# Reading an Interface: Nanobody Mutants Against an HeH/LEM Domain-Containing Protein

The target is an HeH/LEM domain-containing protein, possibly just one domain of it. The binder is a nanobody, a single antibody domain that grips with three loops (CDR1 to CDR3) and, here, part of its framework. The site poses a chemical problem: greasy target residues (Met1, Phe3, Val28 to Leu30, Pro32) sit beside acidic ones (Glu6, Glu23, Glu33, Glu34). A binder must cover the first without mishandling the second.

All structures here, and every gain, loss or null result, are computed estimates, not measurements. Residues are numbered sequentially along each chain, not by an antibody scheme.

Target sequence: MFFRIEKQNEQLVVHQSTLSEHESLGWVVLGPEETKKDDKGLSALKVEELKTMLTEKGIDFDPRAKKDDLIALLSEES

Starting binder, the first parent: QVQLQESGGGLVQPGGSLRLSCIASGRISSVDLIGWFRQVPGKERTFVSGIEWNEGDTYYVNSVKGRFTISRDRAKNTVYLQMNSLKPEDTAVYYCAAWLAYPYEFYWGQGTQVTVSS

Folding the sequences together gives this model.
């Protein structure tokens, strides 16, 4: 689940696992958001966040996989 | 089309409790999340809590964690927000909303006023 957040007229779309940390930094939660169908905001995520999402979905991945490979695994699950 | 009807708002003293209800009707099988938003005059509407309609995962903003509990009764097409330990800063119009990720759509209720005051 992704959320749109706002601080001082800037908006971001973030994964729910980082939501509380962003709120602690002063971001206000506006609501759920679909990232664009193509990448779902995946390229903005850190490798650790991508691995967390794969683990939550039960998708196996190489621990040494590069960011692009992790994104591909998440994007191919349609 | 999804229709939403809120109930349960009112006036309550600090430390008190209220339970909001939201009855959904229409094409609710496509809804991804049903939740609650709130709006204070002069500010934009902000997210409070939500529950994934099918999966049941729950989400809360930091300011309400441990005080509010969202739940659903799928048989009654109803979402509840149990609000405990209410504070004056919780005063707002609370809106029930249904969100669809694809196609991206929001459907909104009419809102219910919650006032926390001595």

## 1. Leu33Glu/Tyr59Phe/Ala101Ser/Tyr102Ile

In the parent, Leu33 (CDR1) rests on the target's Met1 and Pro32, and Tyr59 (CDR2) covers Met1, Phe3 and Gln16. Ala101 and Tyr102 (CDR3) only graze Glu34. Does this mutant lose affinity for the target?

Prediction: Yes, and by a wide margin. The model finds no reliable placement, so there are no new contacts to read. One plausible contributor is Glu33, which brings a charge to a greasy spot, but four mutations arrive together. The starting design remains the parent.

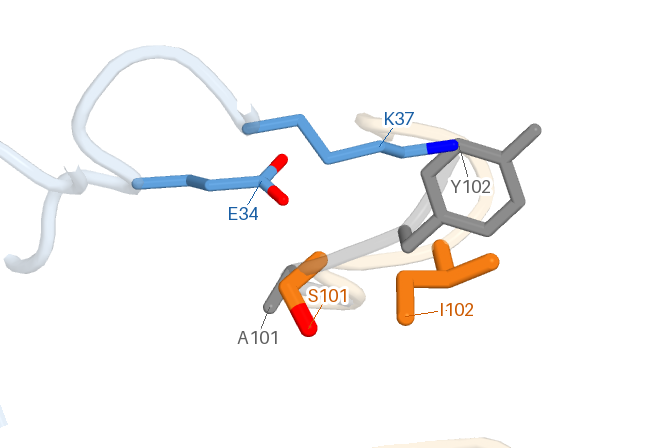
Tyr102Ile and Ala101Ser near the target's Glu34 and Lys37, with the old side chains gray, the new ones orange and the target's residues blue. Dashes in these pictures mark polar contacts in a single prediction; the discussion ignores those that don't recur across predictions.

## 2. Asn54Glu/Phe106Tyr

Asn54 (CDR2) has no steady contact with the target. Phe106 (CDR3) packs against Pro32. How is binding affected by the pair?

Prediction: Positively; affinity rises. Tyr106 still packs on Pro32, and its side chain adds a hydrogen bond to that residue's backbone. The binder's Phe47 now reaches Pro32 too, while Glu54 touches nothing steadily. The likely benefit is Tyr's hydroxyl, which adds a polar link while the ring stays, though the pair is not separated. This mutant becomes the parent.

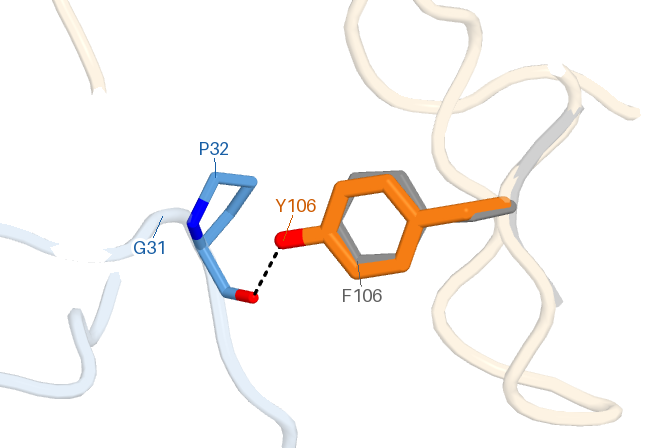
Phe106Tyr beside the target's Gly31 and Pro32.

## 3. Tyr59His/Tyr104Trp

Tyr59 covers Met1, Phe3 and Gln16. Tyr104 (CDR3) packs on Glu33 and hydrogen-bonds to it. Hypothetically, would these two mutations make the binder better or worse?

Prediction: Much worse. The pose shifts. His59 keeps only Phe3, and Trp104 packs on Glu33 and Glu34 without the hydrogen bond. Trp is larger than Tyr and lacks its hydroxyl, which may explain part of the loss, but either mutation could be responsible. The parent is unchanged.

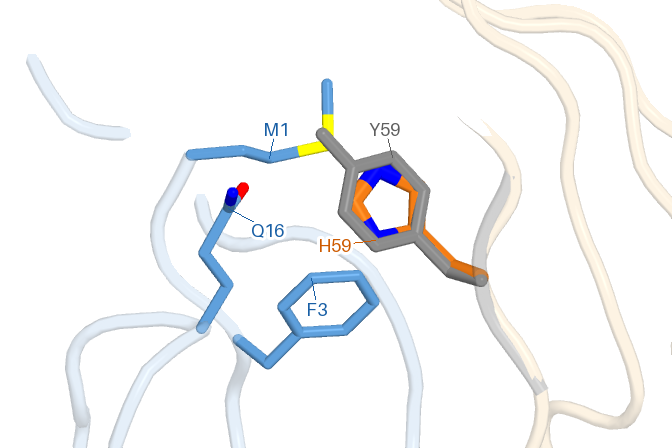
Tyr59His beside the target's Met1, Phe3 and Gln16.

## 4. Glu52Gly/Tyr102Trp/Tyr104Val/Tyr106Arg

Glu52 (CDR2) packs on Met1, and Tyr102 has no steady contact in this parent. Tyr104 packs on and hydrogen-bonds to Glu33; Tyr106 does the same with Pro32, bonding to its backbone. Good idea or bad idea for binding?

Prediction: Bad idea; binding drops sharply. No trustworthy pose emerges. Val104 has no polar group with which to replace Tyr's hydrogen bond to Glu33, a possible factor among four. The parent stays.

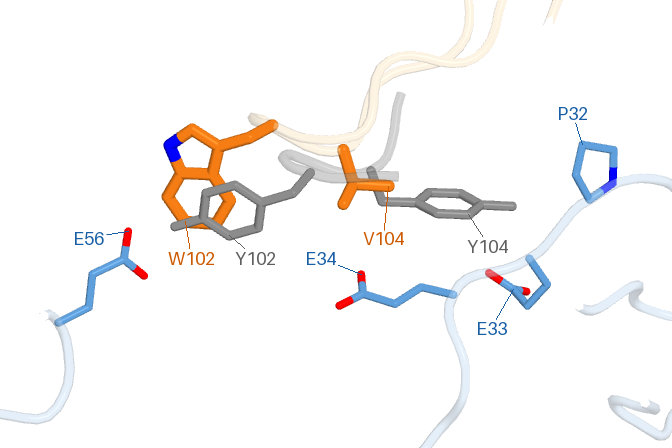
Tyr104Val and Tyr102Trp near the target's Pro32, Glu33, Glu34 and Glu56.

## 5. Ser30Gly/Tyr59His/Leu100Phe/Tyr102Gln

Ser30 (CDR1), Leu100 (CDR3) and Tyr102 make no steady contact. Tyr59 touches Met1, Phe3 and Gln16. Does this mutant strengthen the binder's hold?

Prediction: Yes, binding strengthens. Gln102 now packs on Glu34 and hydrogen-bonds to it, and His59 keeps all three of Tyr's contacts. Gly30 and Phe100 still touch nothing steadily. The gain plausibly owes something to Gln's polar, uncharged side chain meeting an acid, but the four are not separated. His59 is evidently tolerable in this setting. This mutant becomes the parent.

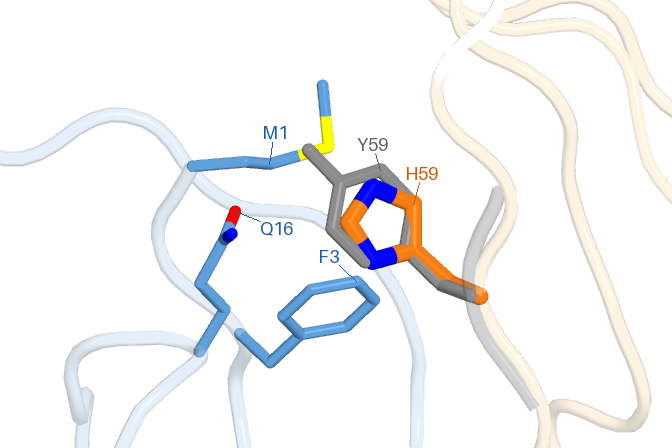
Tyr59His beside the target's Met1, Phe3 and Gln16.

## 6. Asp32Leu/Leu33His/His59Tyr/Trp99Phe

Asp32 (CDR1) has no steady contact. Leu33 packs on Met1 and Pro32, His59 on Met1, Phe3 and Gln16, and Trp99 (CDR3) on Met1, Pro32 and Glu33. Is binding better or worse with all four changed?

Prediction: Worse. The pose shifts. Leu32 reaches Glu34 and Leu45, His33 keeps its contacts and hydrogen-bonds to Glu34, and Tyr59 gains a hydrogen bond to Gln16. Phe99, however, touches only Glu34, Tyr104 loses Glu33, and Tyr106 no longer packs on Pro32. The new contacts apparently do not repay those CDR3 losses. The parent stays.

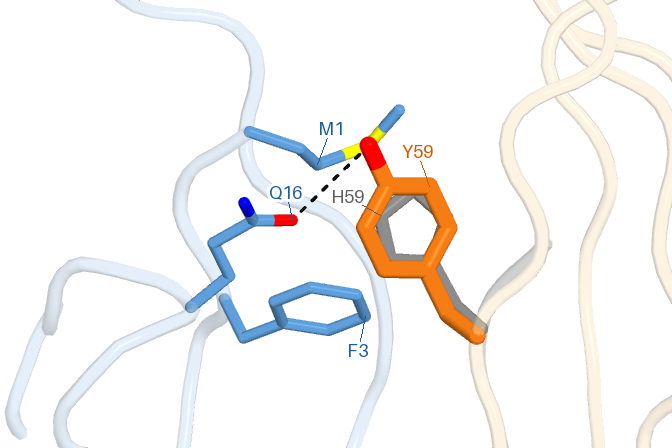
His59Tyr beside the target's Met1, Phe3 and Gln16.

## 7. Asp32Gly/Trp99Pro

Asp32 again touches nothing steadily, while Trp99 covers Met1, Pro32 and Glu33. Does affinity suffer?

Prediction: Yes, affinity is lost. Pro99 keeps only Pro32, and Gly32 adds nothing. Tyr104 loses Glu33 and Tyr106 stops packing on Pro32, although the binder's Phe37 gains Pro32. Proline is much smaller than Trp and not aromatic, so it probably covers too little surface. The parent stays.

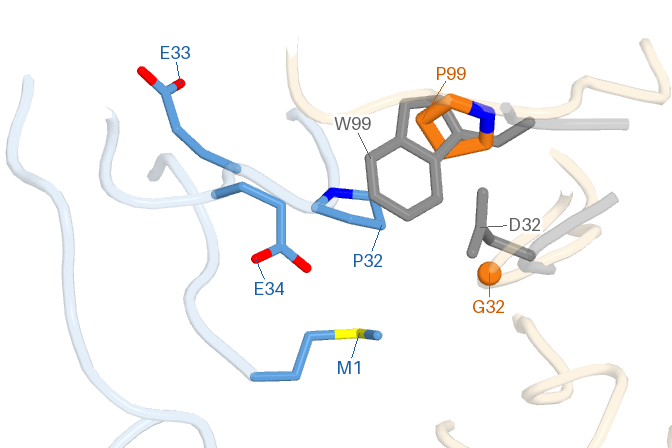
Trp99Pro and Asp32Gly near the target's Met1, Pro32, Glu33 and Glu34.

## 8. Leu33Phe/Glu52Arg/Tyr104Phe/Tyr106Leu

Leu33 packs on Met1 and Pro32, and Glu52 on Met1. Tyr104 bonds to Glu33, and Tyr106 to the backbone of Pro32. How is binding affected?

Prediction: Very negatively. Phe33 adds Phe3 to its contacts, and Arg52 forms a salt bridge with Asp68. But Phe104 packs only on Glu34, Leu106 finds no steady partner, and the shifted pose costs Phe47 its backbone pairing with Val29. Neither Phe nor Leu can replace a Tyr hydroxyl, a likely part of the loss. The parent stays.

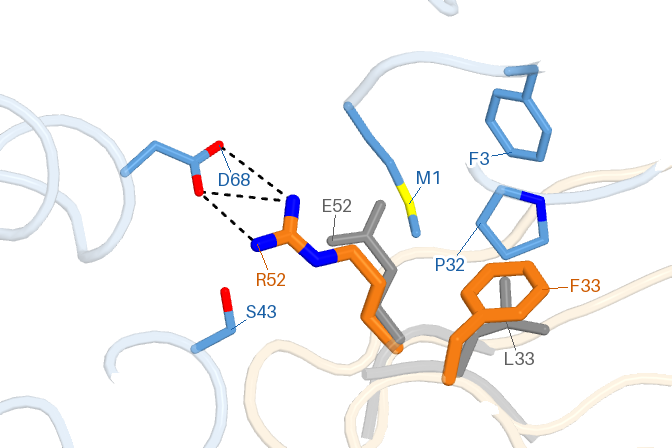
Leu33Phe and Glu52Arg near the target's Met1, Phe3, Pro32, Ser43 and Asp68.

## 9. Trp99Phe/Gln102Ser

Trp99 packs on Met1, Pro32 and Glu33. Gln102 packs on Glu34 and hydrogen-bonds to it. Would this pair make the binder better or worse?

Prediction: Neither; affinity stays about the same. Phe99 keeps Pro32 and Glu33 but gives up Met1, and Ser102 has no steady contact. Phe is smaller than Trp but still aromatic, which may be enough here. The Gln102 contacts look dispensable in this pairing, unless Phe99 offsets their loss. The parent stays.

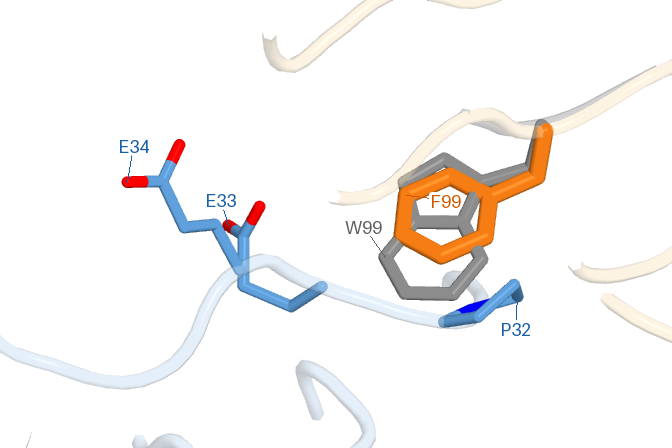
Trp99Phe near the target's Pro32, Glu33 and Glu34.

## 10. Asp32Glu/Leu33Gln/Ala101Ser/Tyr106Arg

Leu33 packs on Met1 and Pro32, and Tyr106 packs on Pro32 and bonds to its backbone. Ala101 grazes Glu34; Asp32 has no steady contact. Good idea or bad?

Prediction: Bad idea, with a large drop in binding. The model offers no dependable pose. Gln33 puts a polar group where Leu met greasy residues, which may hurt, but the four mutations cannot be told apart. The parent stays.

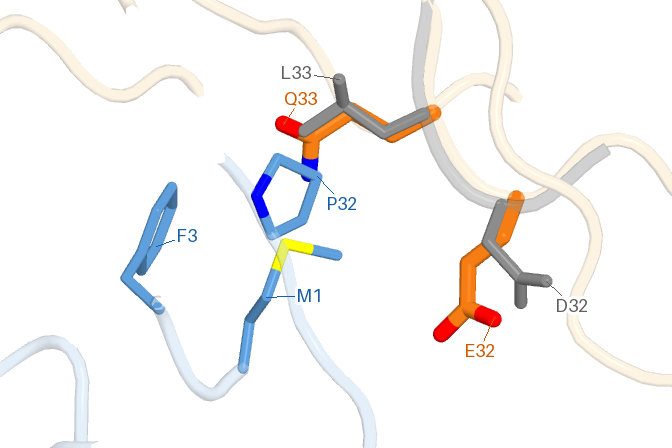
Leu33Gln and Asp32Glu near the target's Met1, Phe3 and Pro32.

## 11. Leu33Ile/Tyr104Asp

Leu33 packs on Met1 and Pro32; Tyr104 packs on and hydrogen-bonds to Glu33. Does this mutant hold the target more strongly?

Prediction: No, binding stays roughly where it was. Ile33 keeps both of Leu's contacts. Asp104 sits near Glu33, a like charge, yet it packs on Glu34 and hydrogen-bonds to that residue's backbone. The new bond may offset the repulsion. The parent stays.

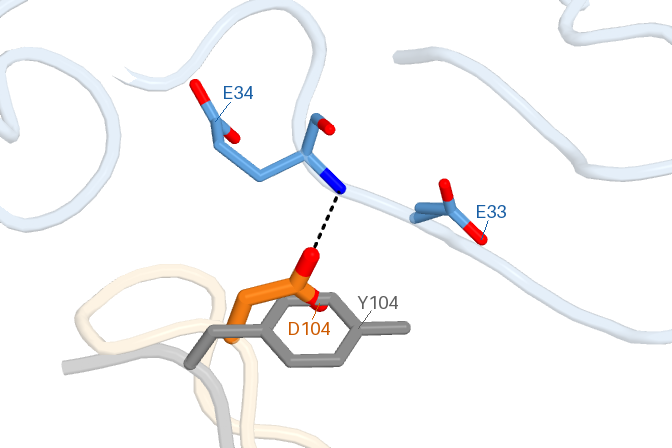
Tyr104Asp beside the target's Glu33 and Glu34.

## 12. Glu52Ile/His59Leu/Trp99Tyr/Gln102Gly

Glu52 packs on Met1, His59 on Met1, Phe3 and Gln16, and Trp99 on Met1, Pro32 and Glu33. Gln102 packs on and bonds to Glu34. Is binding worse or better?

Prediction: Far worse. No credible pose is found, so the contacts cannot explain the result or single out a mutation. The parent stays.

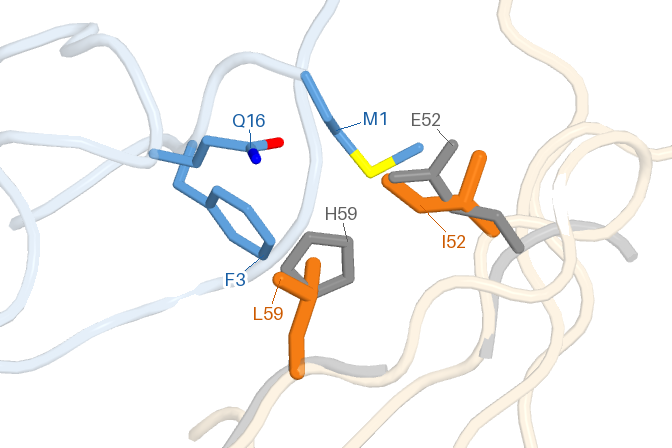
His59Leu and Glu52Ile near the target's Met1, Phe3 and Gln16.

## 13. Glu52Asp/Tyr106His

Glu52 packs on Met1. Tyr106 packs on Pro32 and bonds to its backbone. Does this smaller set of changes cost affinity?

Prediction: Yes, a great deal. Again the model cannot settle the complex. Asp is shorter than Glu, and His smaller than Tyr, so either may lose reach; the pair does not say which matters. The parent stays.

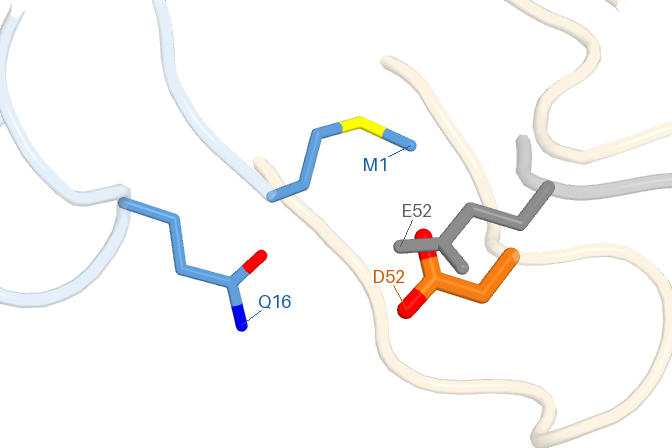
Glu52Asp near the target's Met1 and Gln16.

## 14. Leu33Ile/Tyr104Phe

Leu33 packs on Met1 and Pro32, and Tyr104 packs on and hydrogen-bonds to Glu33. How does this pair affect binding?

Prediction: Badly; the loss is large. Ile33 keeps its contacts, and Phe104 packs on Glu33 and Glu34, but the hydrogen bond is gone. Mutant 11 carries the same Ile33 with Asp104 and holds steady, so the difference between them lies at position 104. Phe's lack of a polar group beside the acids is the likely reason. The parent stays.

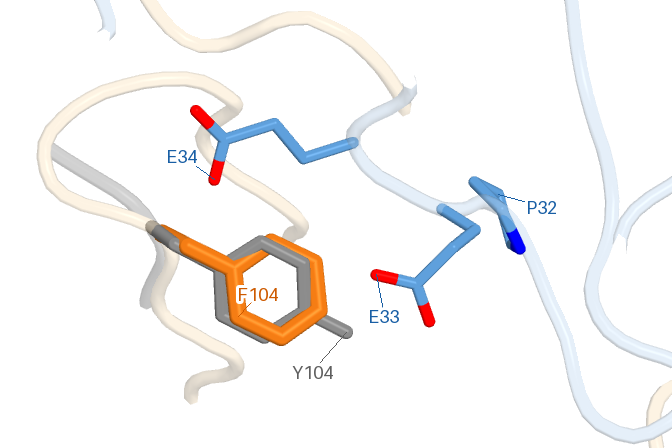
Tyr104Phe near the target's Pro32, Glu33 and Glu34.

## 15. Trp99Phe/Tyr104Arg

Trp99 packs on Met1, Pro32 and Glu33; Tyr104 packs on and hydrogen-bonds to Glu33. Would these mutations make the binder better or worse?

Prediction: Better. Arg104 packs on Glu33 and forms a salt bridge with it, despite a like charge nearby in the target's Arg4. Phe99 keeps Pro32 and Glu33, while Asp32 and Ala101 now reach Thr35. Opposite charges attract, so Arg104 is a plausible source of the gain, though Phe99 comes with it. This mutant becomes the parent.

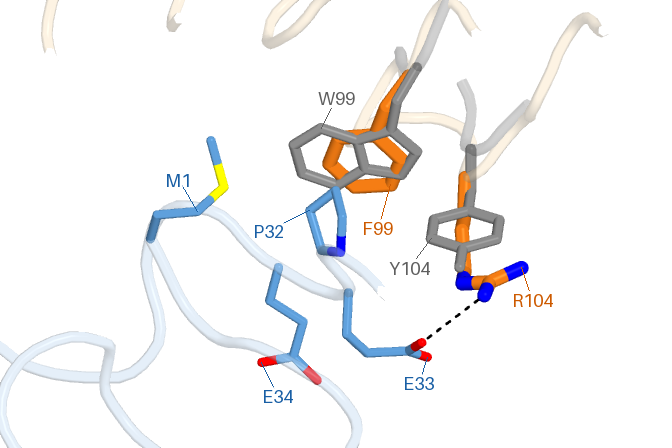
Trp99Phe and Tyr104Arg near the target's Met1, Pro32, Glu33 and Glu34.

## 16. Arg104Tyr/Tyr106Trp

Arg104 holds Glu33 by a salt bridge. Tyr106 packs on Pro32 and bonds to its backbone. Good idea or bad idea?

Prediction: Bad idea; binding falls steeply. Tyr104 hydrogen-bonds to Glu33 and packs on Glu33 and Glu34. Trp106 packs on Pro32 but loses the backbone bond, and Asp32 and Ala101 lose Thr35. Losing both the salt bridge and the Tyr106 bond probably contributes, in unknown shares. The parent stays.

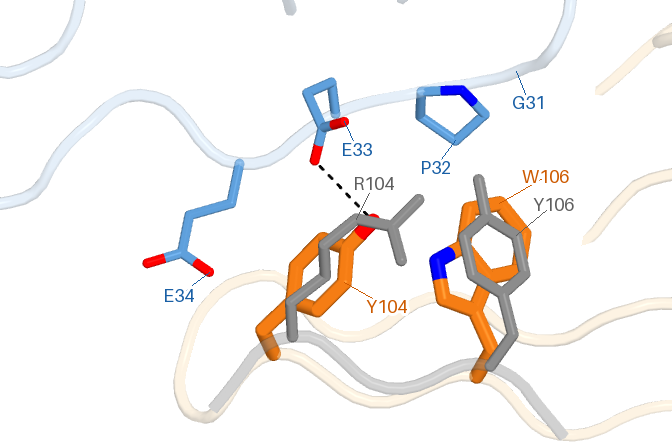
Arg104Tyr and Tyr106Trp near the target's Gly31, Pro32, Glu33 and Glu34.

## 17. Asp32Glu/Leu33Ser

Asp32 packs on Thr35 in this parent, and Leu33 on Met1 and Pro32. Does the mutant strengthen binding?

Prediction: No, binding gets weaker. Glu32 moves to Met1, and Ser33 merely brushes Met1 and Pro32. Glu52 gains a salt bridge with Lys66 and Arg104 also packs on Glu34, but Ala101 loses Thr35. Ser is small and polar, a poor stand-in for Leu on a greasy patch, though Glu32 may share the blame. The parent stays.

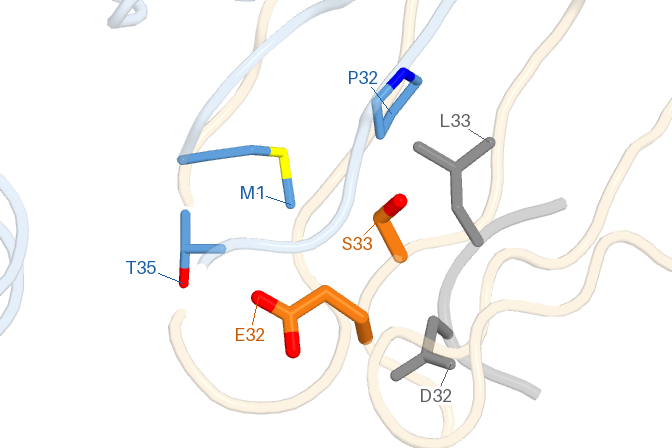
Leu33Ser and Asp32Glu near the target's Met1, Pro32 and Thr35.

## What this target wants from a binder

The best design overall is mutant 15, predicted to bind far better than the starting design.

Final binder: QVQLQESGGGLVQPGGSLRLSCIASGRISGVDLIGWFRQVPGKERTFVSGIEWEEGDTHYVNSVKGRFTISRDRAKNTVYLQMNSLKPEDTAVYYCAAFFAQPREYYWGQGTQVTVSS

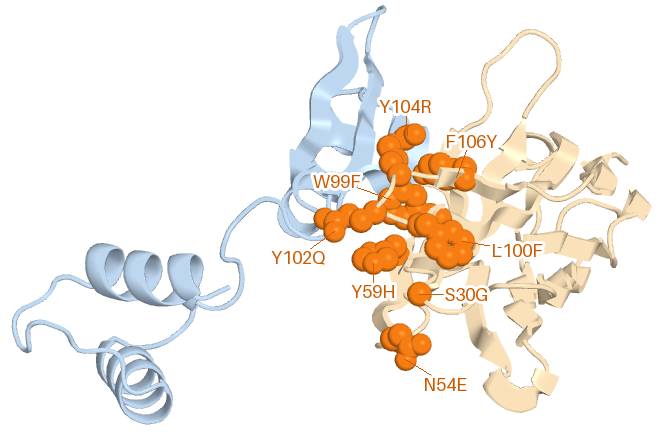
The whole final complex, with the target pale blue, the binder pale orange, and the side chains that differ from the start shown as orange spheres.

The predictions favor a greasy centre with polar or charged partners for the acids around it. At position 33, Leu suits Met1 and Pro32, and Ile is tolerated in one pairing. Glu, Gln, Ser, His and Phe all appear in losing mutants, always with company.

At 104, the side chain should engage the acidic edge. Arg appears in the best design, Tyr serves earlier parents, and Asp holds steady once. Phe is the clearest one to avoid; Trp and Val also appear in heavy losses.

At 106, Tyr both packs on Pro32 and bonds to its backbone. Arg, Leu, His and Trp all accompany large losses, never alone. At 99, Phe works and Trp is acceptable, while Pro and Tyr appear only in losing mutants. At 59, both His and Tyr can serve; Phe and Leu appear only in heavy losses.

Glu52 is best left alone: Gly, Arg, Ile and Asp all come with large drops, though never in isolation. Gln102 accompanies a gain, yet Ser replaces it without penalty when Phe99 is also present, so its demand looks modest.

The framework contributes too. Phe47 covers Phe3, Val29, Gly31 and Pro32 and pairs with Val29 through the backbone, while Asn62 bonds to Ser20 and Glu23. Neither is mutated here, so keeping them is prudent rather than proven.